# Side-chain replacements in a minibinder against a bacterial glutathione S-transferase-related protein

A surface that mixes acidic side chains with prolines, other nonpolar groups and exposed backbone poses a chemical problem: a binder must cover the nonpolar parts without depriving the polar ones of partners. The site considered here, on a bacterial putative glutathione S-transferase-related transmembrane protein, was of this kind.

Target sequence: MNPELDLGIDRVIRAPRKVVWDAWTDPDSLARWWIPAPTVCRVDRLEVRPGGGFVTRMSDDGVAFAPHVDACFLVVEEFKRLVFTTAVDSRWRPANPEPVAMTAEVVFADHADGTDYRVVVRHGDPAARDLHAELGFADGWGGVTDQLARFVESTR

Starting 74-residue binder: MKELTEKQKKRADKIIKKILRKNLKKGYEVEVKGMYLNEDVDPPRVQMEVALIKDGEIKSMFFAGFPGIPGLLD

Here is the predicted structure of the unmutated complex.
Amino acid sequence: MNPELDLGIDRVIRAPRKVVWDAWTDPDSLARWWIPAPTVCRVDRLEVRPGGGFVTRMSDDGVAFAPHVDACFLVVEEFKRLVFTTAVDSRWRPANPEPVAMTAEVVFADHADGTDYRVVVRHGDPAARDLHAELGFADGWGGVTDQLARFVESTR
Amino acid sequence: MKELTEKQKKRADKIIKKILRKNLKKGYEVEVKGMYLNEDVDPPRVQMEVALIKDGEIKSMFFAGFPGIPGLLD
């Protein structure tokens, strides 16, 4: 991890890797945690394979949906690792999304208490990394990571 | 979650537009769709739903947050 270019989140999630992976890779599950509540998430594409599309939208009212993520998977290692980028969109066009372009690496490792969940978000230059931090990377990625953990750790 | 006061909203709006000043210079309009005080964390955090608009269309929508901004939560 290069701290001048990268931002990261680490979390022990109290669920097995397969359960955490399934919450990422099932569109109905992803829609429940991927965007901070109460904003509505719609998953338009979730093609979990190298070169597959990853497209989500957001809505305040559940009716009018606006663009959120339009990305391409680079690496898919079942139950272990996902990598996707917004620098290539879901139709394989080079992209410069606003406010920042990013490549996210999500790693699922076994932990005695469940899953050692790690995210590294990589940026093309320090200005992009700093902008993402200023916009609240910790609140955004940290917040949805908390939602993911709660979703899979259901005590019911 | 709790809505910010009108004074707090004006301060938060100014902060987010300063952060996104390069997008404003590129011709984007920055619209804050919602501002919330998340009191479920300590210290409380301001969370914002932000849209970047160009040519009358929302081009990007995302969530922003501001931990520990002096004066905003007064």

All structures and binding effects were computed, not measured, and could be mistaken.

Initially, the binder's third strand made backbone hydrogen bonds to target Pro67 and Leu135, while its first helix lay against target Glu98, Glu134 and Leu135. Each mutant was made from, and compared with, the best design so far, termed the reference. Residues belong to the binder unless assigned to the target.

## The third strand and flanking contacts

In a phrase, the prediction for arginine 45 to lysine with phenylalanine 62 to tyrosine was far worse. Lys45 kept the salt bridge to target Asp139, Tyr62 still lay against target Pro99 and Leu135, and Met61 gained a backbone hydrogen bond to target His68. These contacts did not explain the loss, although a hydroxyl in nonpolar surroundings may have been costly.

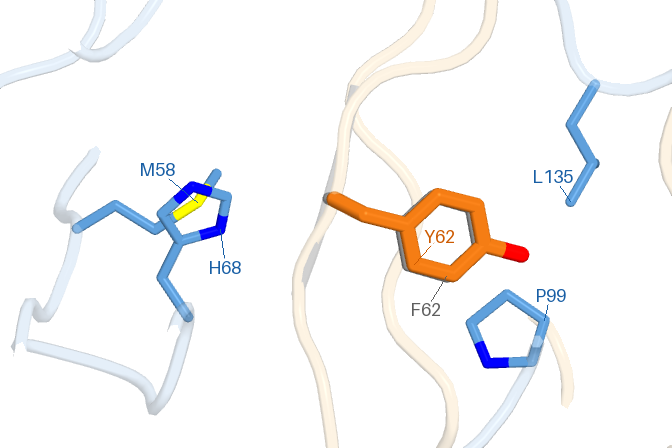
Phenylalanine 62 to tyrosine, with the old side chain gray, the new one orange, and target Met58, His68, Pro99 and Leu135 blue. These views use one predicted model apiece and draw its polar contacts as dashes; the text counts only contacts that most of the models share.

Given isoleucine 58 to phenylalanine and phenylalanine 63 to leucine, the mutant was expected to fall short of the reference. Residue 58 shifted from target Ala66 to Pro67, and Leu63 touched target Pro36 and Met58. Contacts formed with target Pro38 and Thr39, but Arg45 lost its salt bridge and Leu52 left target Pro99, suggesting an unfavorable rearrangement.

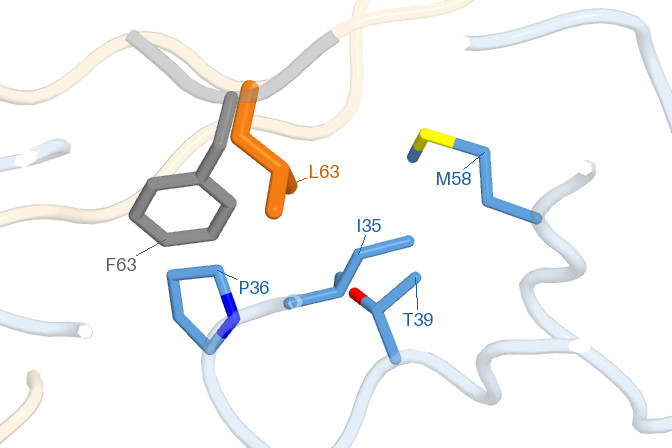
Phenylalanine 63 to leucine, with target Ile35, Pro36, Thr39 and Met58.

For lysine 26 to tyrosine with serine 60 to phenylalanine, the predicted outcome was looser binding. Target Glu98 lost both its salt bridge with Lys26 and its backbone hydrogen bond with Ser60. Tyr26 found no steady partner, and Phe60, resting on target Pro97 and Glu98, apparently did not compensate.

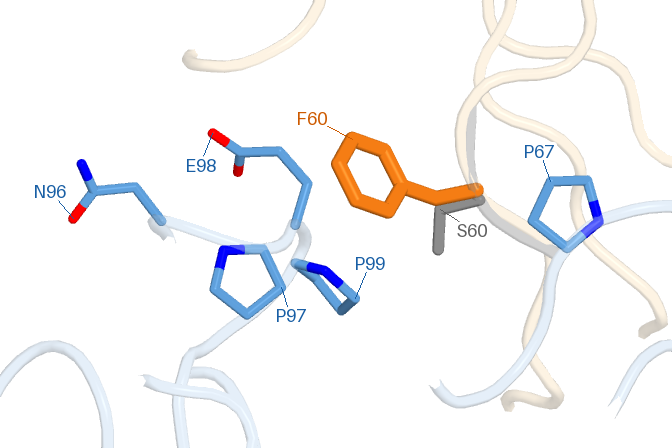
Serine 60 to phenylalanine, with target Pro97, Glu98 and Pro99.

The binder was changed by isoleucine 16 to glutamine and arginine 45 to lysine, and a large predicted impairment followed. Helical Ile16 had only grazed target Leu135, while Arg45 had paired with target Asp139. The mutant could not be placed reliably on the target, so no new contacts were available to explain the result.

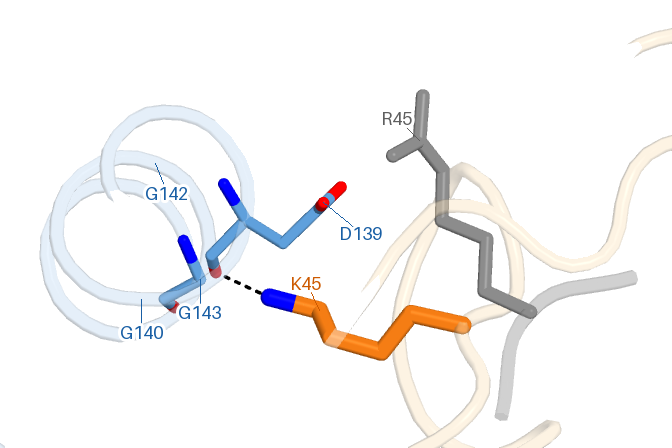
Arginine 45 to lysine, with target Asp139, Gly140, Gly142 and Gly143.

Carrying asparagine 23 to serine and arginine 45 to glutamate, the binder was predicted to attach about as firmly as the reference. Ser23 preserved the hydrogen bond to target Glu98. Glu45 put a like charge beside target Asp139, implying that the former salt bridge was dispensable or was offset by gains such as Leu20 reaching target Pro99.

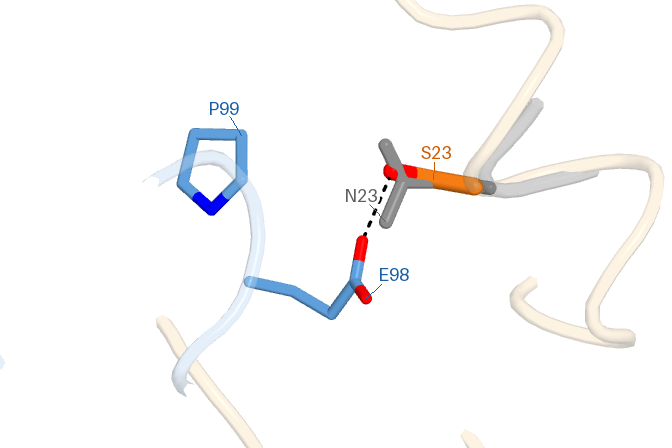
Asparagine 23 to serine, with target Glu98 and Pro99.

Leucine 20 to valine with methionine 61 to lysine greatly reduced modelled affinity. Leu20 had touched target Leu135, and Met61 had covered target Met58 and Ala66 while pairing with the backbone of target Pro67. No dependable bound arrangement emerged. A charge on that nonpolar patch was a plausible cause, but could not be separated from the shortening at position 20.

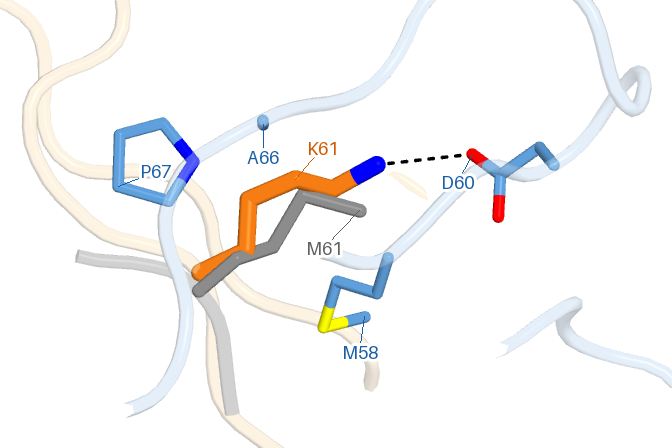
Methionine 61 to lysine, with target Met58, Asp60, Ala66 and Pro67.

The computed verdict on serine 60 to histidine with methionine 61 to histidine was much worse. His60 touched target Glu98 without serine's hydrogen bond, whereas His61 kept methionine's partners. Despite new polar links to target Asp60 and His68, Phe62 left target Leu135 and Leu52 left target Pro99, perhaps because the rings disturbed the strand's fit.

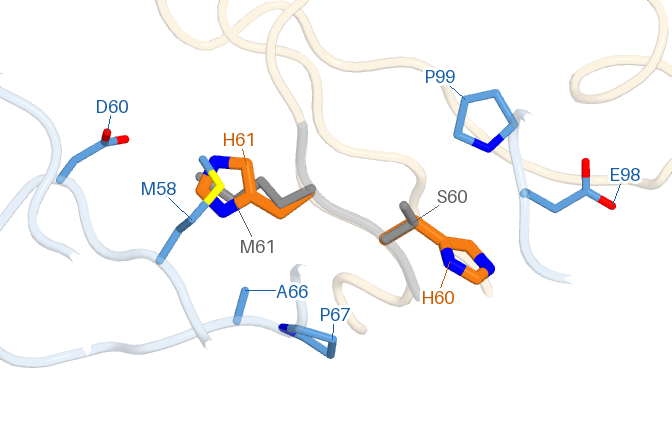
Serine 60 and methionine 61 each to histidine, with target Met58, Ala66, Pro67 and Glu98.

## Around target Pro36, Leu135 and Asp139

With glycine 65 to phenylalanine and proline 67 to arginine, the mutant was expected to surpass the reference by a wide margin. Phe65 kept glycine's backbone hydrogen bond to target Leu135 and laid its ring against target Pro36, Gly136, Asp139 and Gly140. Glycines leave backbone exposed, which can suit a flat ring. In the following loop, Arg67 formed a salt bridge to target Asp139, where proline had made no steady contact.

Gln47 and Glu49 also gained hydrogen bonds to target Ala37 and Thr39, respectively. Neither replacement could be credited alone, and both were carried forward in the new reference.

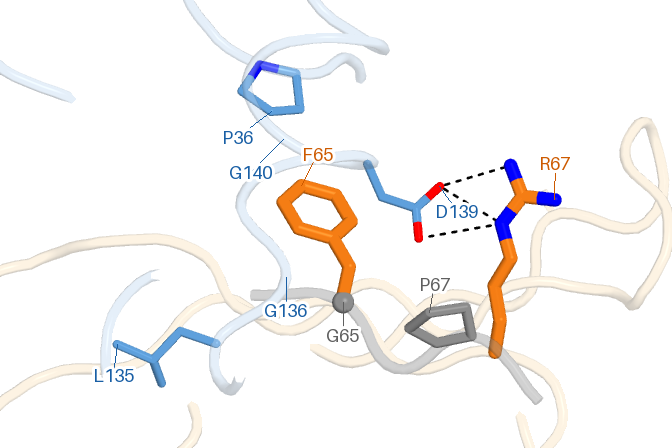
Glycine 65 to phenylalanine and proline 67 to arginine, with target Pro36, Leu135, Gly136, Asp139 and Gly140.

Lysine 33 to glutamine with phenylalanine 62 to tyrosine gave a binder predicted to be looser than this reference. Residue 33 remained marginal to target Asp60, and Tyr62 retained target Pro99 and Leu135, although Arg67 sat less closely on target Asp139. This further loss with Tyr62 supported, without proving, a penalty for its hydroxyl.

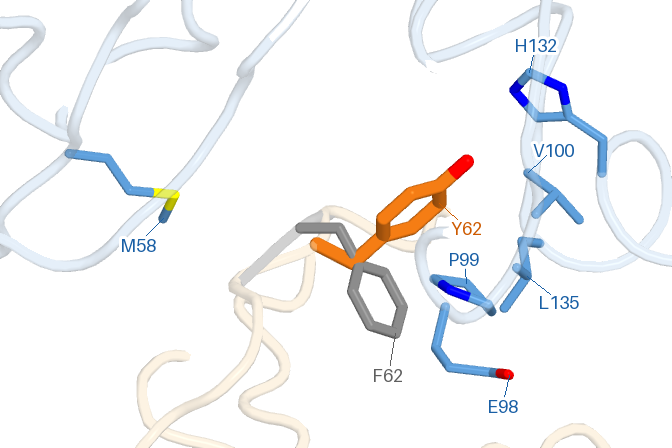
Phenylalanine 62 to tyrosine, with target Pro99, Val100, His132 and Leu135.

When the replacements were isoleucine 16 to methionine and glutamine 47 to histidine, modelled binding was impaired. Residue 16 still only brushed target Leu135. On the second strand, His47 leaned on target Pro36 but gave up glutamine's hydrogen bond to the backbone of target Ala37, possibly a poor exchange.

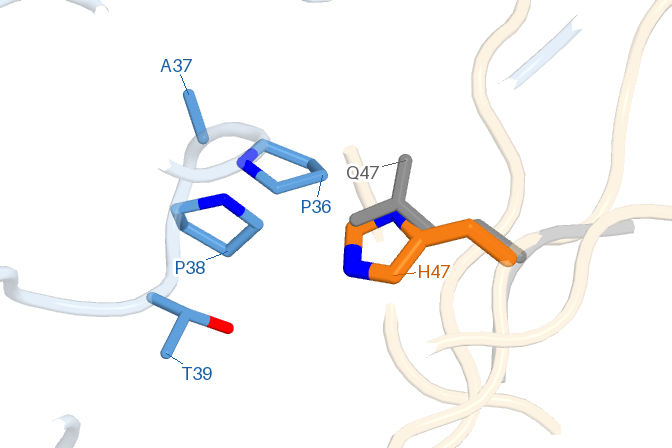
Glutamine 47 to histidine, with target Pro36, Ala37, Pro38 and Thr39.

Bearing leucine 20 to tyrosine and phenylalanine 65 to tyrosine, the binder was predicted to attach far less firmly. Tyr65 kept the backbone bond but lost target Pro36. Tyr20 pressed more closely on target Pro99 and Leu135, while Asn23 and Lys26 lost their bonds to target Glu98. Either a displaced helix or a poorer ring fit could have been responsible.

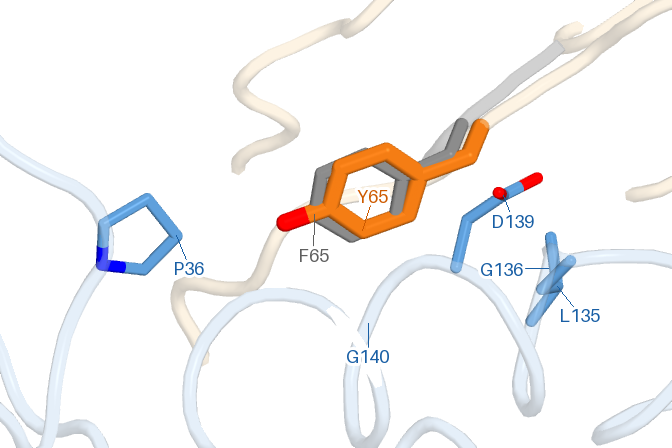
Phenylalanine 65 to tyrosine, with target Pro36, Gly136, Asp139 and Gly140.

## The sheet facing target Ala37, Thr39 and Asp60

Glutamine 47 to phenylalanine with glutamate 49 to aspartate lowered computed affinity. Asp49 kept the hydrogen bond to target Thr39, but Phe47, lying on target Pro36 and Pro38, could not bond to target Ala37. Phe63 also withdrew from target Thr39 and Met58. As with His47, ring contact seemed an inadequate substitute for the hydrogen bond.

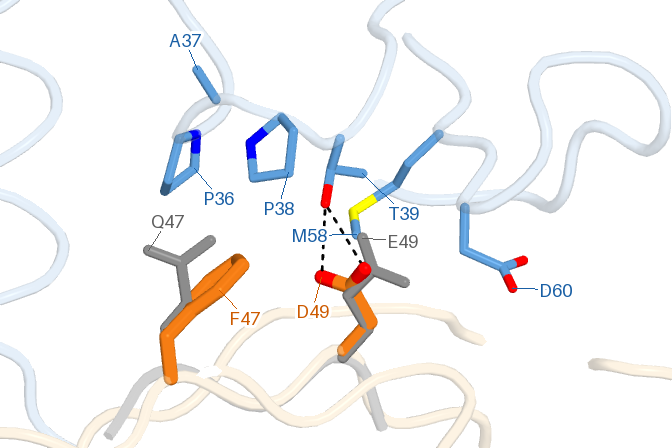
Glutamine 47 to phenylalanine and glutamate 49 to aspartate, with target Pro36, Ala37, Pro38 and Thr39.

In a word, the predicted effect of methionine 61 to glutamine with phenylalanine 63 to methionine was neutral. Gln61, uncharged and similar in length to methionine, preserved the contacts with target Met58, Ala66 and Pro67. Met63 kept target Pro36 and Met58 while releasing target Ile35 and Thr39, suggesting that a ring was unnecessary there.

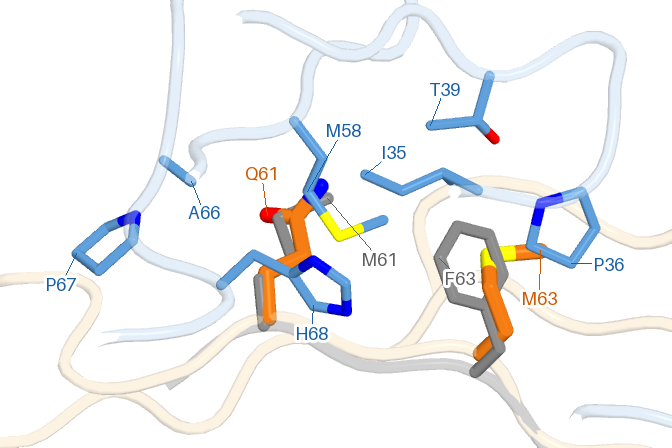
Methionine 61 to glutamine and phenylalanine 63 to methionine, with target Pro36, Met58, Ala66 and Pro67.

Given leucine 20 to isoleucine and glutamine 47 to arginine, the mutant was expected to roughly equal the reference. Ile20 touched target Leu135, and Arg47 retained the bond to target Ala37 while adding others to target Pro36 and Thr39. The helix lost its bonds to target Glu98 but gained a salt bridge from Lys22 to target Glu134, so the changes may have balanced.

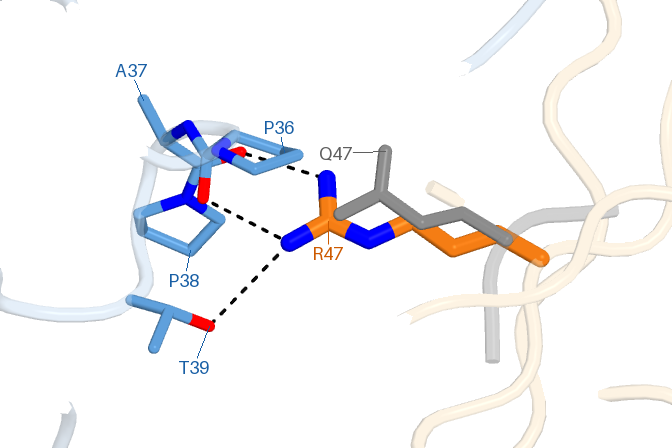
Glutamine 47 to arginine, with target Pro36, Ala37, Pro38 and Thr39.

For glutamate 49 to glutamine with arginine 67 to glutamate, the modelled outcome was looser binding. Gln49 removed a like charge near target Asp60 and bonded to it instead of target Thr39. Glu67, however, lost arginine's salt bridge to target Asp139, which may have outweighed any relief.

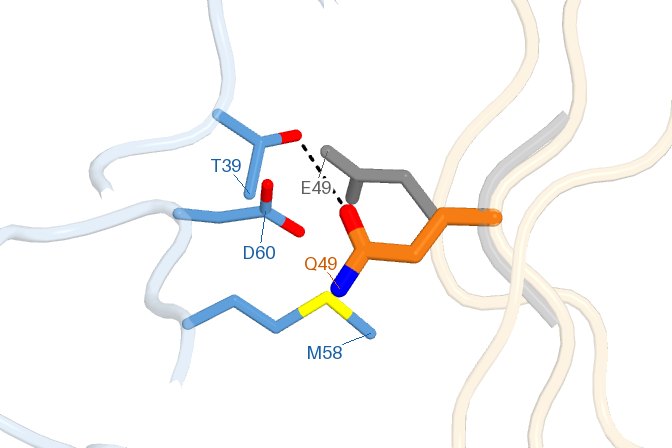
Glutamate 49 to glutamine, with target Thr39, Met58 and Asp60.

The binder was changed by glutamate 49 to threonine and phenylalanine 63 to valine, and a predicted enhancement followed. Thr49 hydrogen-bonded to both target Thr39 and Asp60, plausibly turning repulsion into attraction. Val63 retained only target Pro36 among phenylalanine's partners, while Lys33 settled against target Asp60. Both new residues were β-branched, a shape that suits strands, although their contributions were not separated. This mutant became the reference.

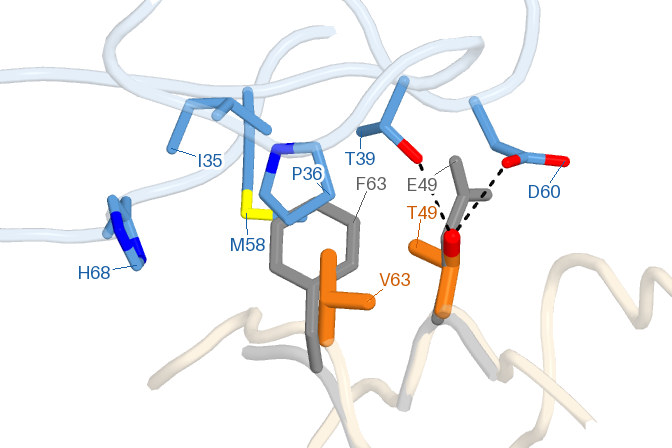
Glutamate 49 to threonine and phenylalanine 63 to valine, with target Pro36, Thr39, Met58 and Asp60.

## The acidic rim at target Glu98, Glu134 and Asp139

Carrying asparagine 23 to alanine and phenylalanine 66 to leucine, the binder was predicted to attach with similar firmness. Ala23 gave up the hydrogen bond to target Glu98, which therefore appeared to matter little. Residue 66 had no steady target partner before or after.

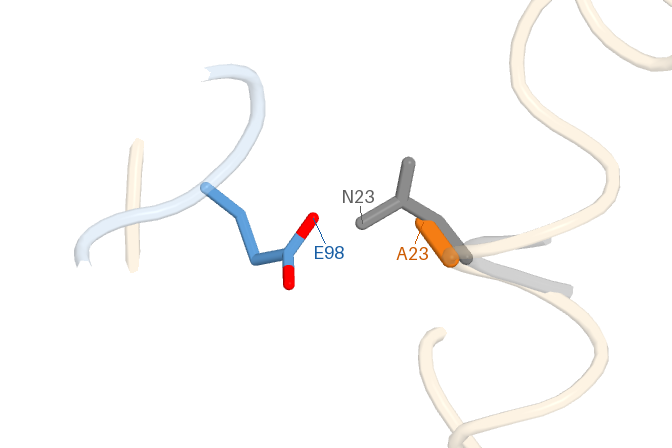
Asparagine 23 to alanine, with target Glu98.

Arginine 45 to proline with phenylalanine 66 to tyrosine left computed affinity about unchanged. Pro45 touched target Asp139 without a salt bridge, and Tyr66 made no lasting contact. Arg45 again seemed dispensable, so its removal alone was unlikely to explain the earlier lysine mutants.

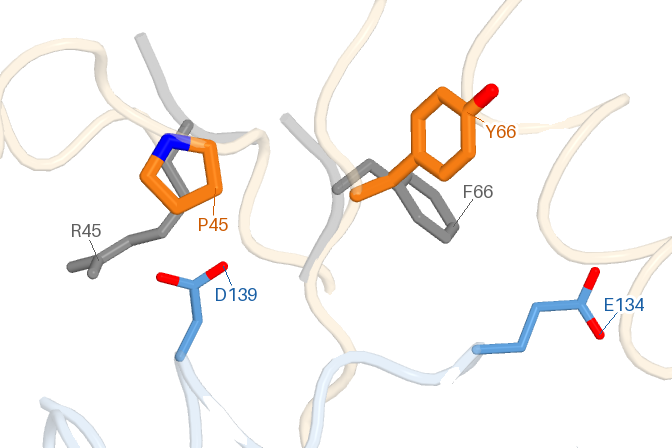
Arginine 45 to proline and phenylalanine 66 to tyrosine, with target Glu134 and Asp139.

The prediction for isoleucine 19 to serine with arginine 45 to phenylalanine was, in short, neutral. Ser19 traded contact with target Leu135 for a hydrogen bond to target Glu134, and Phe45 scarcely reached target Asp139. Asn23 and Lys26 released target Glu98, perhaps compensated by new helix contacts with target Ala127, Leu131 and Glu134. The reference was retained.

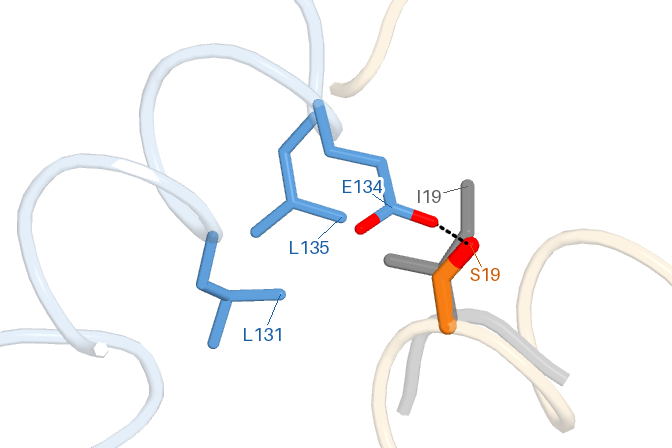
Isoleucine 19 to serine, with target Leu131, Glu134 and Leu135.

## The whole interface

The best design combined glycine 65 to phenylalanine, proline 67 to arginine, glutamate 49 to threonine and phenylalanine 63 to valine. Its interface was modelled with confidence, and its predicted binding was far better than that of the start.

Final sequence: MKELTEKQKKRADKIIKKILRKNLKKGYEVEVKGMYLNEDVDPPRVQMTVALIKDGEIKSMFVAFFRGIPGLLD

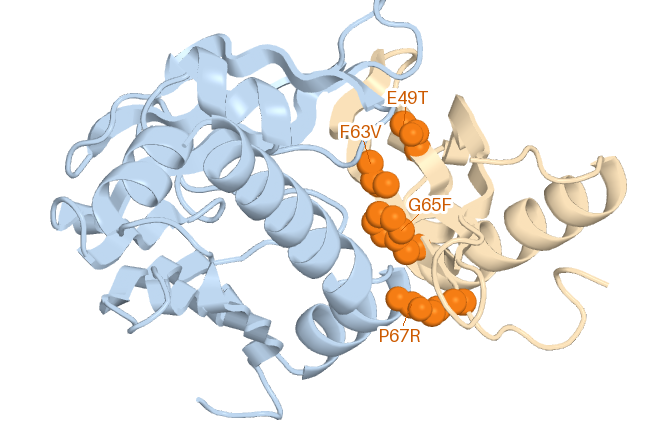
The final complex, with the target pale blue, the binder pale orange and side chains differing from the start as orange spheres.

Because replacements came in pairs, preferences at single positions remained inferences. The predictions favored a third strand held by backbone bonds from positions 61 and 65, with phenylalanine at 65 against target Pro36 and Gly140, phenylalanine at 62 against target Pro99 and Leu135, and a flexible, uncharged side chain at 61. Valine sufficed at 63 alongside Thr49. Around this core, they favored arginine at 67 for target Asp139, a small neutral hydroxyl at 49 for target Thr39 and Asp60, a flexible hydrogen-bond donor at 47 for target Ala37, and serine at 60 for the backbone of target Glu98.

Positions 19, 23 and 66 tolerated the replacements tried, as did 45 except in the lysine mutants. The predictions disfavored designs with tyrosine at 62 or 65, rings at 47 or 60, lysine or histidine at 61, or an acid at 67, where the target's own aspartate called for the opposite charge.